# Case Study: A Minibinder Against a YbaK/Aminoacyl-tRNA Synthetase-Associated Domain Protein

The target is the YbaK/aminoacyl-tRNA synthetase-associated domain-containing protein from *Limosilactobacillus*.

Target sequence: MTLKFVPFNEHPEYAGKKMQDYLREHQLDSLIKIAKISPDQANGGQVAKAANIDPKKELNCLVLTGKGHGVVKYAAVLVPFQKKINTGSVLKHAMEVHRESFADLKWVTKVTDMEYGSIGPVGLPEDWKLLIDSGIKDLDEVIFGSGRVDSKMLAPVSVFDKVPNVQFVDGLAK

Starting minibinder sequence: QEASQAEYDSALDRFRRFLERKGKEGLSDEELQKRLQKYFRKEDGSFTREQVLMLMQLLTQLDAMDKDEDDLERMIRNQ

Predicted structure:
């Protein structure tokens, strides 16, 4: 079966209310496409496969925390699902922390209004860094979490020009 | 709220693949469920939808950073 991404405004209800407001406020609603997915498509690469899209374009967005200069910091790390996060000095320097860990998931879901398994790079708190593997710049479009487990978003990589606090990082994925 | 069978099956498959990558192969669905019951400190086999989705998220995070089953257990118990 073929999964089809449609313009967000055809089915805004596939995303949560906070996400809908965010997309309209930041003029992203005309740029982003959305698709409903089933649970068997939630595993990495299955959405891309069902949509006949190269799986290298499907991304993982993971929320990390750490402490640097006495301050607790948060970052979302965006890498292709096919790759791993480089946890050496690259990540620590990009986050400006001495040691990183995964953020508390219950807290993340409440702050972002995003469900477990659906966390994406659009609609995050503006004071969180969004750290993106620099290889992602070479893609035309990308698939990422919508904030709901039963949908996914597709957008041109230029979407990241419209979200705050973005940093492209060489070697973030390995 | 209870997870749907499809959600649970997807999570169990993800957990199986995670363990296989760490050299723990050939586990039955029952054996996988017992491990999860231990990690979530449950006496029965019923998992809420939240627990199933959280498990999926945790497995993704641990796989992305080459973490293992001991890390999974610790993270579940710290949530």
């Amino acid at each position: 079966m073929t999964l089809k991404f449609v313009p967000f405004n055809e089915h805004p209800e596939y995303a949560g209310k906070k996400m809908q407001d965010y997309l309209r406020e930041h003029q992203l609603d005309s740029l982003i496409k959305i698709a409903k997915i089933s649970p068997d498509q939630a595993n990495g690469g299955q959405v891309a496969k069902a949509a006949n899209i190269d799986p290298k374009k499907e991304l993982n967005c993971l929320v990390l925390t750490g402490k640097g200069h006495g301050v607790v910091k948060y970052a979302a790390v965006l890498v292709p699902f096919q790759k791993k996060i480089n946890t050496g000095s690259v990540l620590k320097h990009a986050m400006e922390v001495h040691r990183e860990s995964f953020a508390d998931l219950k807290w993340v879901t409440k702050v972002t209004d995003m469900e477990y398994g659906s966390i994406g790079p659009v609609g995050l708190p503006e004071d969180w860094k969004l750290l993106i593997d620099s290889g992602i710049k070479d893609l035309d479009e990308v698939i990422f979490g919508s904030g709901r487990v039963d949908s996914k978003m597709l957008a041109p990589v230029s979407v990241f020009d419209k979200v705050p606090n973005v940093q492209f990082v060489d070697g973030l994925a390995k | 709220q209870e997870a749907s069978q499809a959600e649970y099956d997807s999570a169990l498959d993800r957990f199986r693949r995670f363990l296989e990558r760490k050299g723990k192969e050939g586990l039955s669905d029952e054996e996988l469920q017992k491990r999860l019951q231990k990690y979530f400190r449950k006496e029965d086999g019923s998992f809420t939808r939240e627990q199933v989705l959280m498990l999926m998220q945790l497995l993704t995070q641990l796989d992305a950073m080459d973490k293992d089953e001991d890390d999974l257990e610790r993270m579940i118990r710290n949530q």

Every structure and every binding outcome below was computed from modelled complexes, not measured.

## 1. D63->K with A64->G

Both residues sat near the end of the binder's helix 3. D63 formed a salt bridge with the target's K84 and a hydrogen bond to it through its own backbone. A64 packed against the target's I85 and paired with it backbone to backbone.

Together, the replacements seemed to diminish predicted affinity, and the current lead stayed as it was. K63 gave up both links to K84 and bonded to the backbone of the target's F81 instead. G64 kept the backbone pairing but lost the packing. A likely factor is charge: a lysine at 63 puts a positive group where an acid had faced a positive target residue.

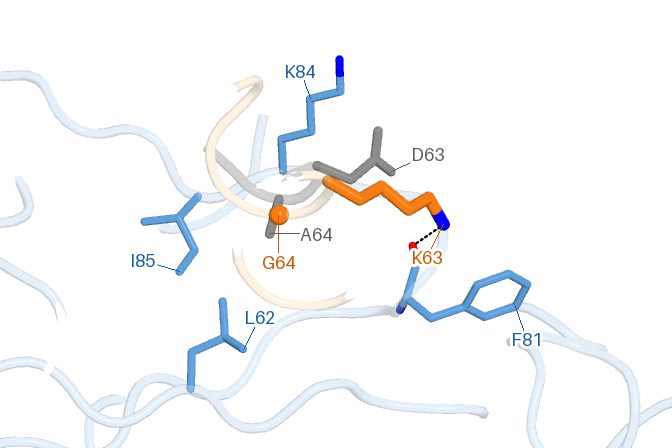
Close-up of D63->K and A64->G, with old side chains in gray, new ones in orange, and the target's L62, F81, K84 and I85 in blue. In every panel, a dashed line is a polar contact in that particular model; only those that persist from model to model count as bonds in the text.

## 2. M54->D with Q79->S

M54, midway along helix 3, packed on the target's Y116. Q79, the binder's last residue, hydrogen-bonded through its side chain to the backbone of the target's L105.

With both replacements tried, binding to the target dropped sharply, per model, and the lead was kept. The modelled complex was too uncertain for any new contacts to be read from it. Aspartate is smaller than methionine and charged, so it probably made a poor partner for Y116, though the serine at 79 changed at the same time.

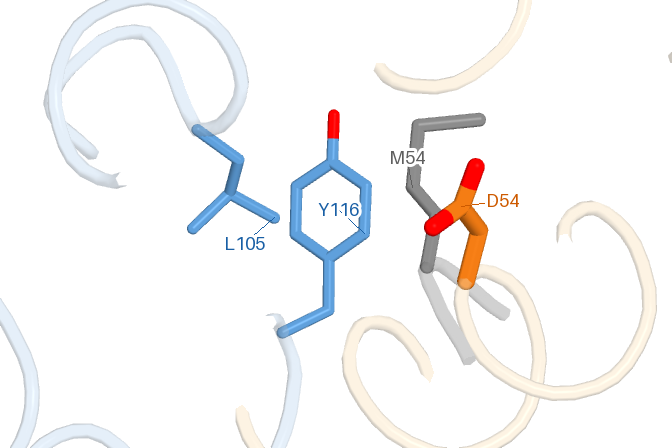
Close-up of M54->D beside the target's L105 and Y116.

## 3. L53->K with M65->L

L53 in helix 3 packed on the target's Y116 and V149. Further along the same helix, M65 lay in a hydrophobic patch made by the target's L64, I85, T87 and F102.

Of the two, the current lead and this mutant, the better predicted binder was the current lead. K53 kept both old contacts and added a salt bridge with the target's E115, while L65 lost only L64. Elsewhere, the binder's M56 gained packing on A42, and its E50 lost a hydrogen bond to Y116. One possible reason is that lysine brings a charge into a largely hydrophobic contact, a cost the new salt bridge may not have repaid.

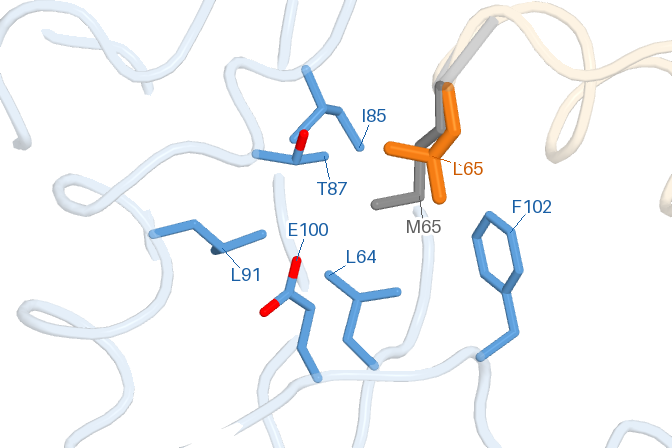
Close-up of M65->L with the target's L64, I85, T87, L91, E100 and F102.

## 4. Q61->K with Q79->S

Q61 in helix 3 packed on the target's L62 and F102. Q79 again supplied the hydrogen bond to the backbone of L105.

The verdict on the pair was strongly reduced predicted binding, so the lead was unchanged. K61 held its old contacts and added L105, whereas S79 had no lasting contact. At the other end of the interface, the binder's A6, E7 and S10 all lost contacts with the target's P39. The local contacts at 61 do not explain so large a drop; the loosening of helix 1 is the more visible change.

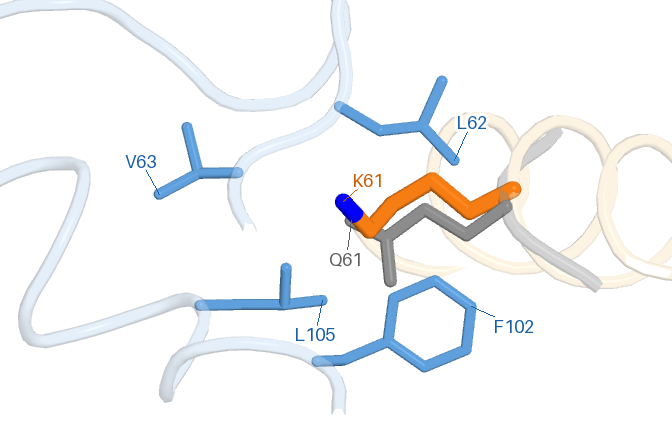
Close-up of Q61->K with the target's L62, V63, F102 and L105.

## 5. L53->V with M65->I

The same two helix 3 positions changed again: L53, against the target's Y116 and V149, and M65, against L64, I85, T87 and F102.

Engineered into the current lead, the pair loosened predicted binding to the target by a wide margin, and was not carried forward. V53 touched Y116 but no longer V149, and I65 lost L64. The binder's A6 and E7 also came away from P39. Valine is smaller than leucine, which probably left the contact at 53 less well filled.

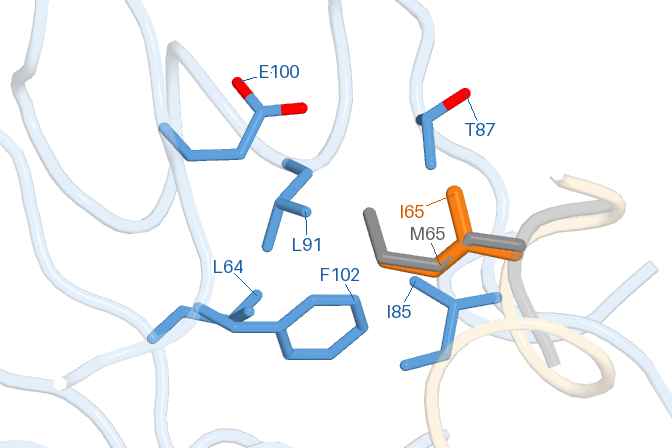
Close-up of M65->I with the target's L64, I85, T87, L91, E100 and F102.

## 6. R49->I with A64->G

R49, in the first half of helix 3, made only marginal contact with the target's E115 and V149. A64 packed on and paired with I85, as before.

These replacements seemed to diminish predicted affinity greatly, and the lead stood. The model could not place the mutant with confidence, so its contacts say nothing reliable. Isoleucine does remove a positive charge from the neighborhood of the acidic E115, which may have contributed, but the glycine cannot be ruled out.

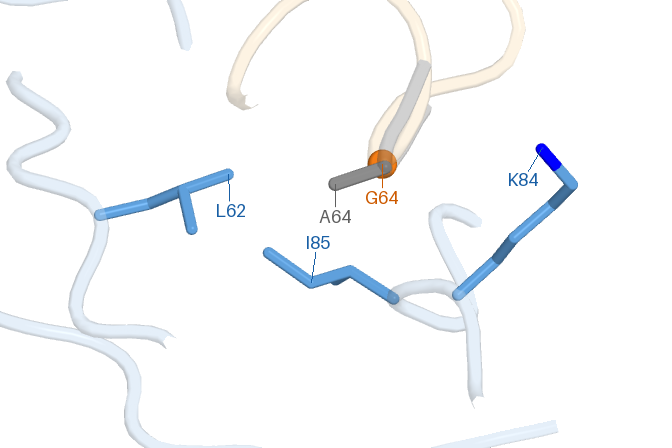
Close-up of A64->G with the target's L62, K84 and I85.

## 7. Q57->R with Q79->Y

Q57, central in helix 3, packed on the target's L105 and G117, and its side chain hydrogen-bonded to the backbone of G117. Q79 bonded to the backbone of L105.

With both tried, binding to the target dropped, per model, leaving the lead in place. R57 added packing on I119 but exchanged its hydrogen bond for one to the backbone of C61. Y79 packed on K106. The binder's E50 and D66 lost their polar links to Y116 and K84. More contact at 57 thus came with weaker predicted binding, perhaps because the larger, charged arginine disturbed the surrounding fit.

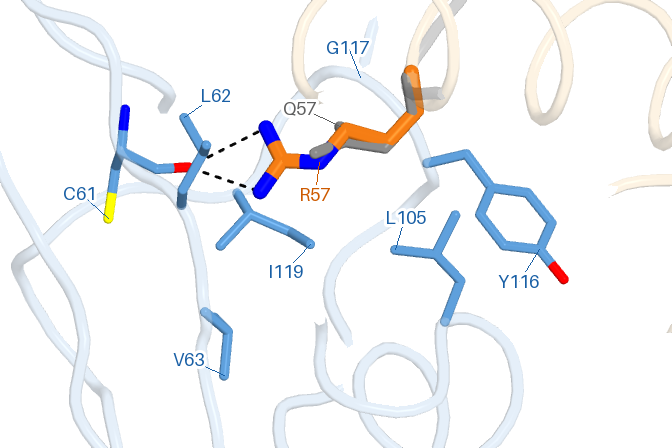
Close-up of Q57->R with the target's C61, L62, V63, L105, Y116, G117 and I119.

## 8. A6->I with A64->E

A6, near the start of helix 1, packed on the target's P39. A64, in helix 3, packed on and paired with I85.

Of the two, the current lead and this mutant, the current lead was the better predicted binder. E64 kept the backbone pairing, hydrogen-bonded to the target's N60 and packed on N60 and L62. I6, however, made only fleeting contact with P39 and D40, and the binder's S10, R14 and E50 each lost a contact. The gains at 64 evidently did not offset the rest. The glutamate's charge beside hydrophobic L62 may have been one cost.

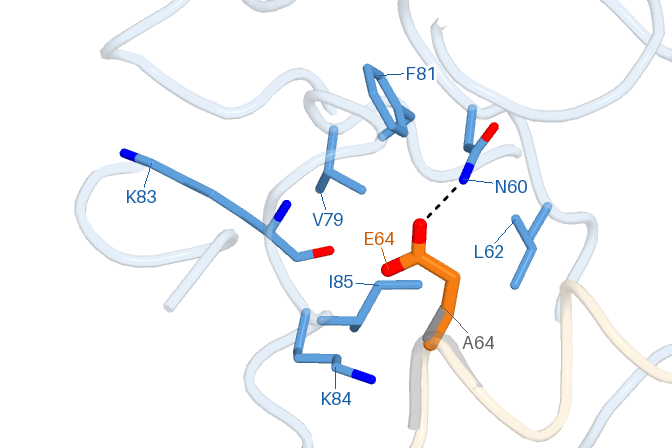
Close-up of A64->E with the target's N60, L62, V79, F81, K83, K84 and I85.

## 9. Q57->V with A64->Y

Q57 held the target's L105 and G117, including the hydrogen bond to the backbone of G117. A64 sat against I85.

The verdict on this pair was strongly reduced predicted binding, and the lead remained. V57 packed on L105 and Y116, and Y64 bonded to N60 and packed on K84, but the backbone pairing with I85 was gone. The binder's M65 also lost I85. Valine has no polar side-chain group, so it could not replace glutamine's hydrogen bond to G117.

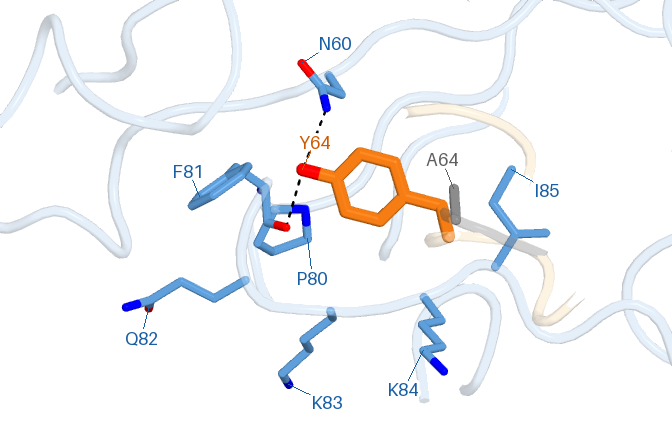
Close-up of A64->Y with the target's N60, P80, F81, Q82, K83, K84 and I85.

## 10. D66->V with M75->Y

D66, in the loop after helix 3, formed a salt bridge with the target's K84. M75, in helix 4, packed on F102.

Engineered into the current lead, the pair loosened predicted binding to the target and was set aside. V66 had no lasting contact, while Y75 still packed on F102. An uncharged valine cannot form a salt bridge with K84, and that loss is the plainest candidate for the decline.

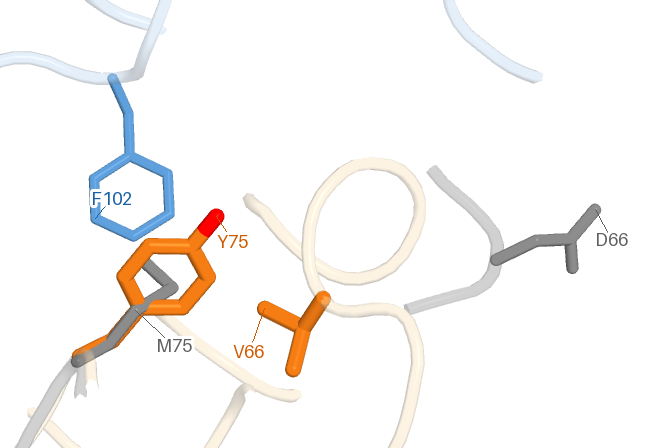
Close-up of D66->V and M75->Y near the target's F102, with the old binder laid onto the new pose.

## 11. S10->E with M54->Q

S10 in helix 1 packed on the target's P39, and its side chain hydrogen-bonded to the backbone of P39 and to N43. M54 packed on Y116.

The replacements seemed to diminish predicted affinity, so neither was kept. E10 lost all of those contacts and packed on D40 instead, while Q54 still packed on Y116. Glutamate and D40 are both acidic, so repulsion between them probably counted against the mutant.

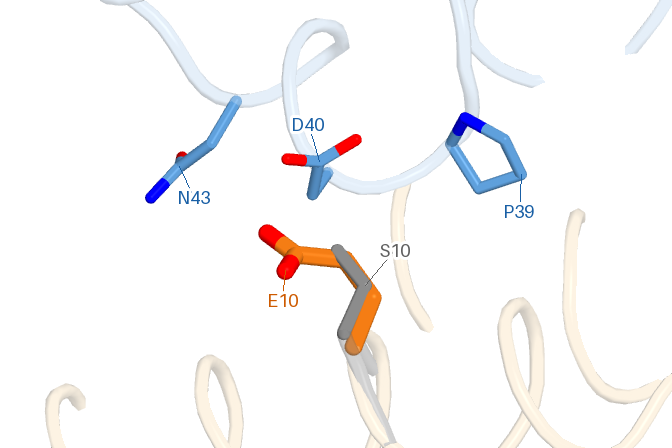
Close-up of S10->E with the target's P39, D40 and N43.

## 12. M54->Y with D63->S

M54 packed on the target's Y116. D63 held K84 by a salt bridge and a backbone hydrogen bond.

With both tried, binding to the target rose, per model, and this mutant became the current lead, carrying Y54 and S63. Y54 packed on L105 as well as Y116, whereas S63 barely reached K84. The binder's R21 now lay near K84, a pairing of like charges, and E50 lost its hydrogen bond to Y116. The larger aromatic ring of tyrosine probably helped by covering more of the hydrophobic surface, though the trial does not separate it from S63.

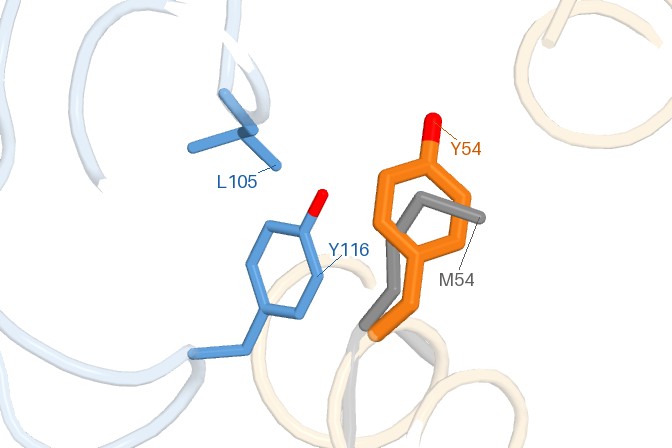
Close-up of M54->Y with the target's L105 and Y116.

## 13. S10->D with R21->L

In the new lead, S10 hydrogen-bonded through its side chain to the backbone of P39 and to N43. R21, also in helix 1, sat near the like-charged K84.

Of the two, the current lead and this mutant, the better predicted binder was again the current lead. D10 only grazed P39 and N43, L21 had no lasting contact, and the binder's Q57 lost Y116. Removing the like charge at 21 was not enough to give a net gain. As with glutamate, a negative charge at 10 may suit this part of the target poorly.

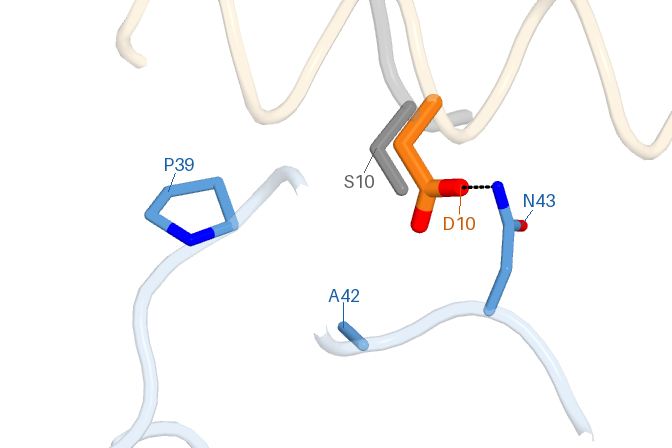
Close-up of S10->D with the target's P39, A42 and N43.

## 14. E7->R with T60->I

E7 in helix 1 packed on the target's P39. T60 in helix 3 made slight contact with N60 and L62.

The verdict was improved predicted binding, and R7 and I60 joined Y54 and S63 in the current lead. R7 packed on V149 as well as P39, I60 added a faint contact with G117, and the binder's M56 gained packing on A42. Arginine's longer side chain may have aided the wider reach, but the pair does not show which replacement mattered more.

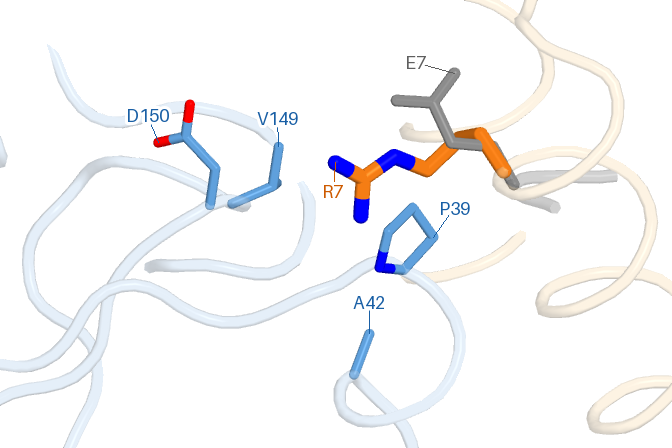
Close-up of E7->R with the target's P39, A42, V149 and D150.

## 15. S10->A with M65->F

S10 bonded to P39 and N43 through its side chain, and to N43 through its backbone too. M65 packed on I85, T87 and F102.

Engineered into the current lead, the pair preserved predicted binding to the target; with no gain, the lead was retained. A10 kept only the backbone hydrogen bond to N43. F65 spread over L62, L64 and L91 in addition to its old partners, while the binder's D66 lost its salt bridge with K84. The larger hydrophobic contact at 65 may have balanced the lost polar ones.

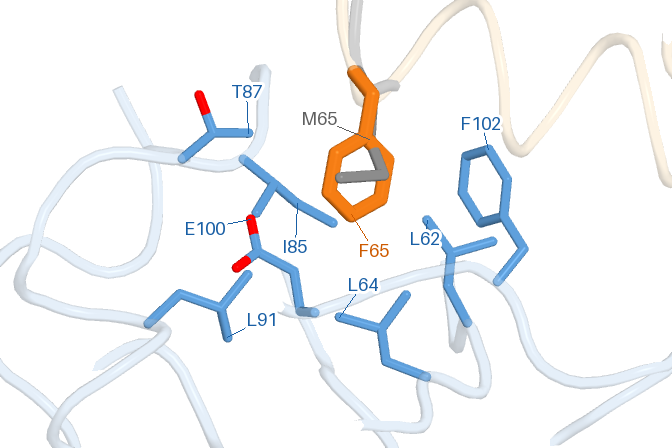
Close-up of M65->F with the target's L62, L64, I85, T87, L91, E100 and F102.

## 16. R7->Q with E50->D

R7 packed on P39 and V149. E50, in helix 3, packed on Y116.

These replacements seemed to leave predicted affinity intact, and the lead did not change. Q7 kept P39 but lost V149, and D50 still packed on Y116. Aspartate preserves the charge of glutamate, which fits the small effect. The contact between R7 and V149 does not look decisive by itself.

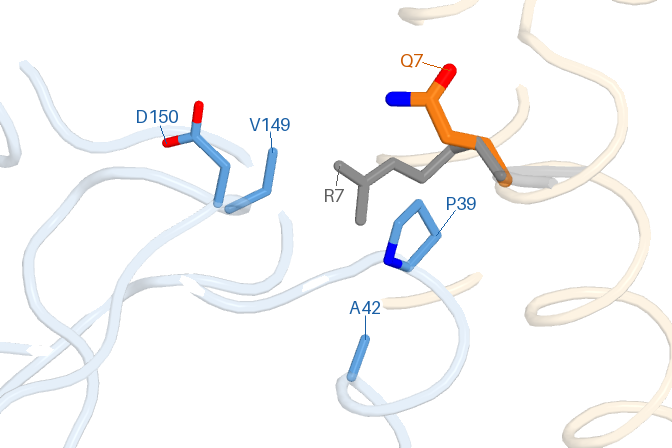
Close-up of R7->Q with the target's P39, A42, V149 and D150.

## 17. L53->F with D66->E

L53 packed on Y116 and V149, and D66 formed its salt bridge with K84.

With both tried, binding to the target dropped, per model, and the lead was kept. F53 touched the same two residues. E66 packed on K84 but made its salt bridge with the target's K174 instead. The contacts do not clearly explain the loss; the longer glutamate may simply have been less well matched to K84.

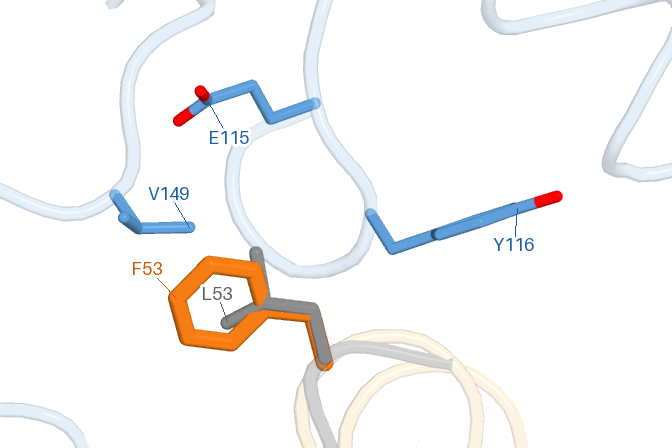
Close-up of L53->F with the target's E115, Y116 and V149.

## 18. E50->L with L58->F

E50 packed on Y116, and L58, also in helix 3, packed on L105.

Of the two, the current lead and this mutant, the better predicted binder was the current lead. L50 and F58 kept their partners, but the binder's Y54 lost L105. The bulkier phenylalanine may have displaced it, though the trial cannot separate the two replacements.

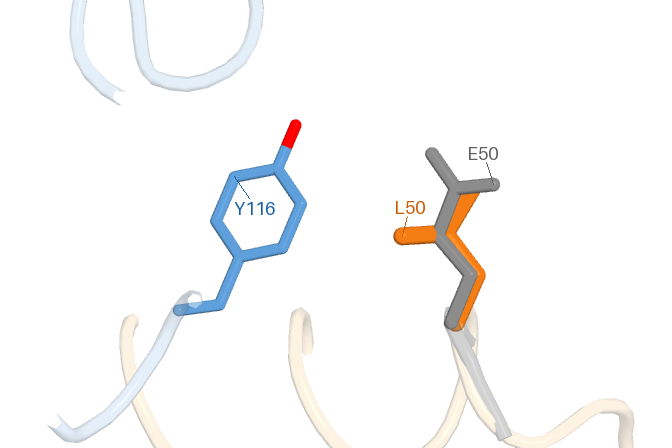
Close-up of E50->L beside the target's Y116.

## The best design

The best design overall was the mutant from trial 14. It differs from the start by E7->R, M54->Y, T60->I and D63->S, and is predicted to bind better than the start.

Final minibinder sequence: QEASQARYDSALDRFRRFLERKGKEGLSDEELQKRLQKYFRKEDGSFTREQVLYLMQLLIQLSAMDKDEDDLERMIRNQ

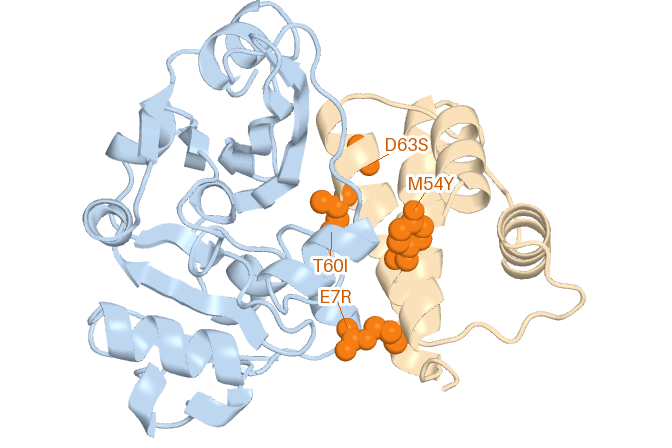
The whole final complex, with the target in pale blue, the binder in pale orange, and the side chains that differ from the start as orange spheres.

## What this target wants from a binder

The predictions favor a helix 3 that lays a mostly hydrophobic face across the target's L105, Y116 and V149, then continues to I85, T87 and F102. At 54, a large aromatic side chain looks best: tyrosine was in a winning pair, while aspartate and glutamine were in losing ones. At 53, leucine is the safest choice, since lysine, valine and phenylalanine all came in weaker mutants. At 65, methionine is favored over leucine or isoleucine, and phenylalanine appears tolerable.

Polar residues matter where they have a definite partner. Glutamine at 57, which bonds to the backbone of G117, outlasted both arginine and valine. Aspartate at 66 suits K84, and neither valine nor glutamate improved on it. At 63, serine is acceptable and lysine is best avoided. Alanine at 64, beside I85, is worth keeping: glycine, glutamate and tyrosine all appeared in losing pairs.

On helix 1, position 10 should stay small and uncharged near P39, D40 and N43; both acids accompanied losses, while alanine was tolerated. Position 7 accepts arginine or glutamine.

Most of these lessons come from paired replacements, so each is a lean in the predictions, not an isolated effect. More contacts did not guarantee a better prediction: the fit of charge and size to the neighboring target residues appeared to matter as well.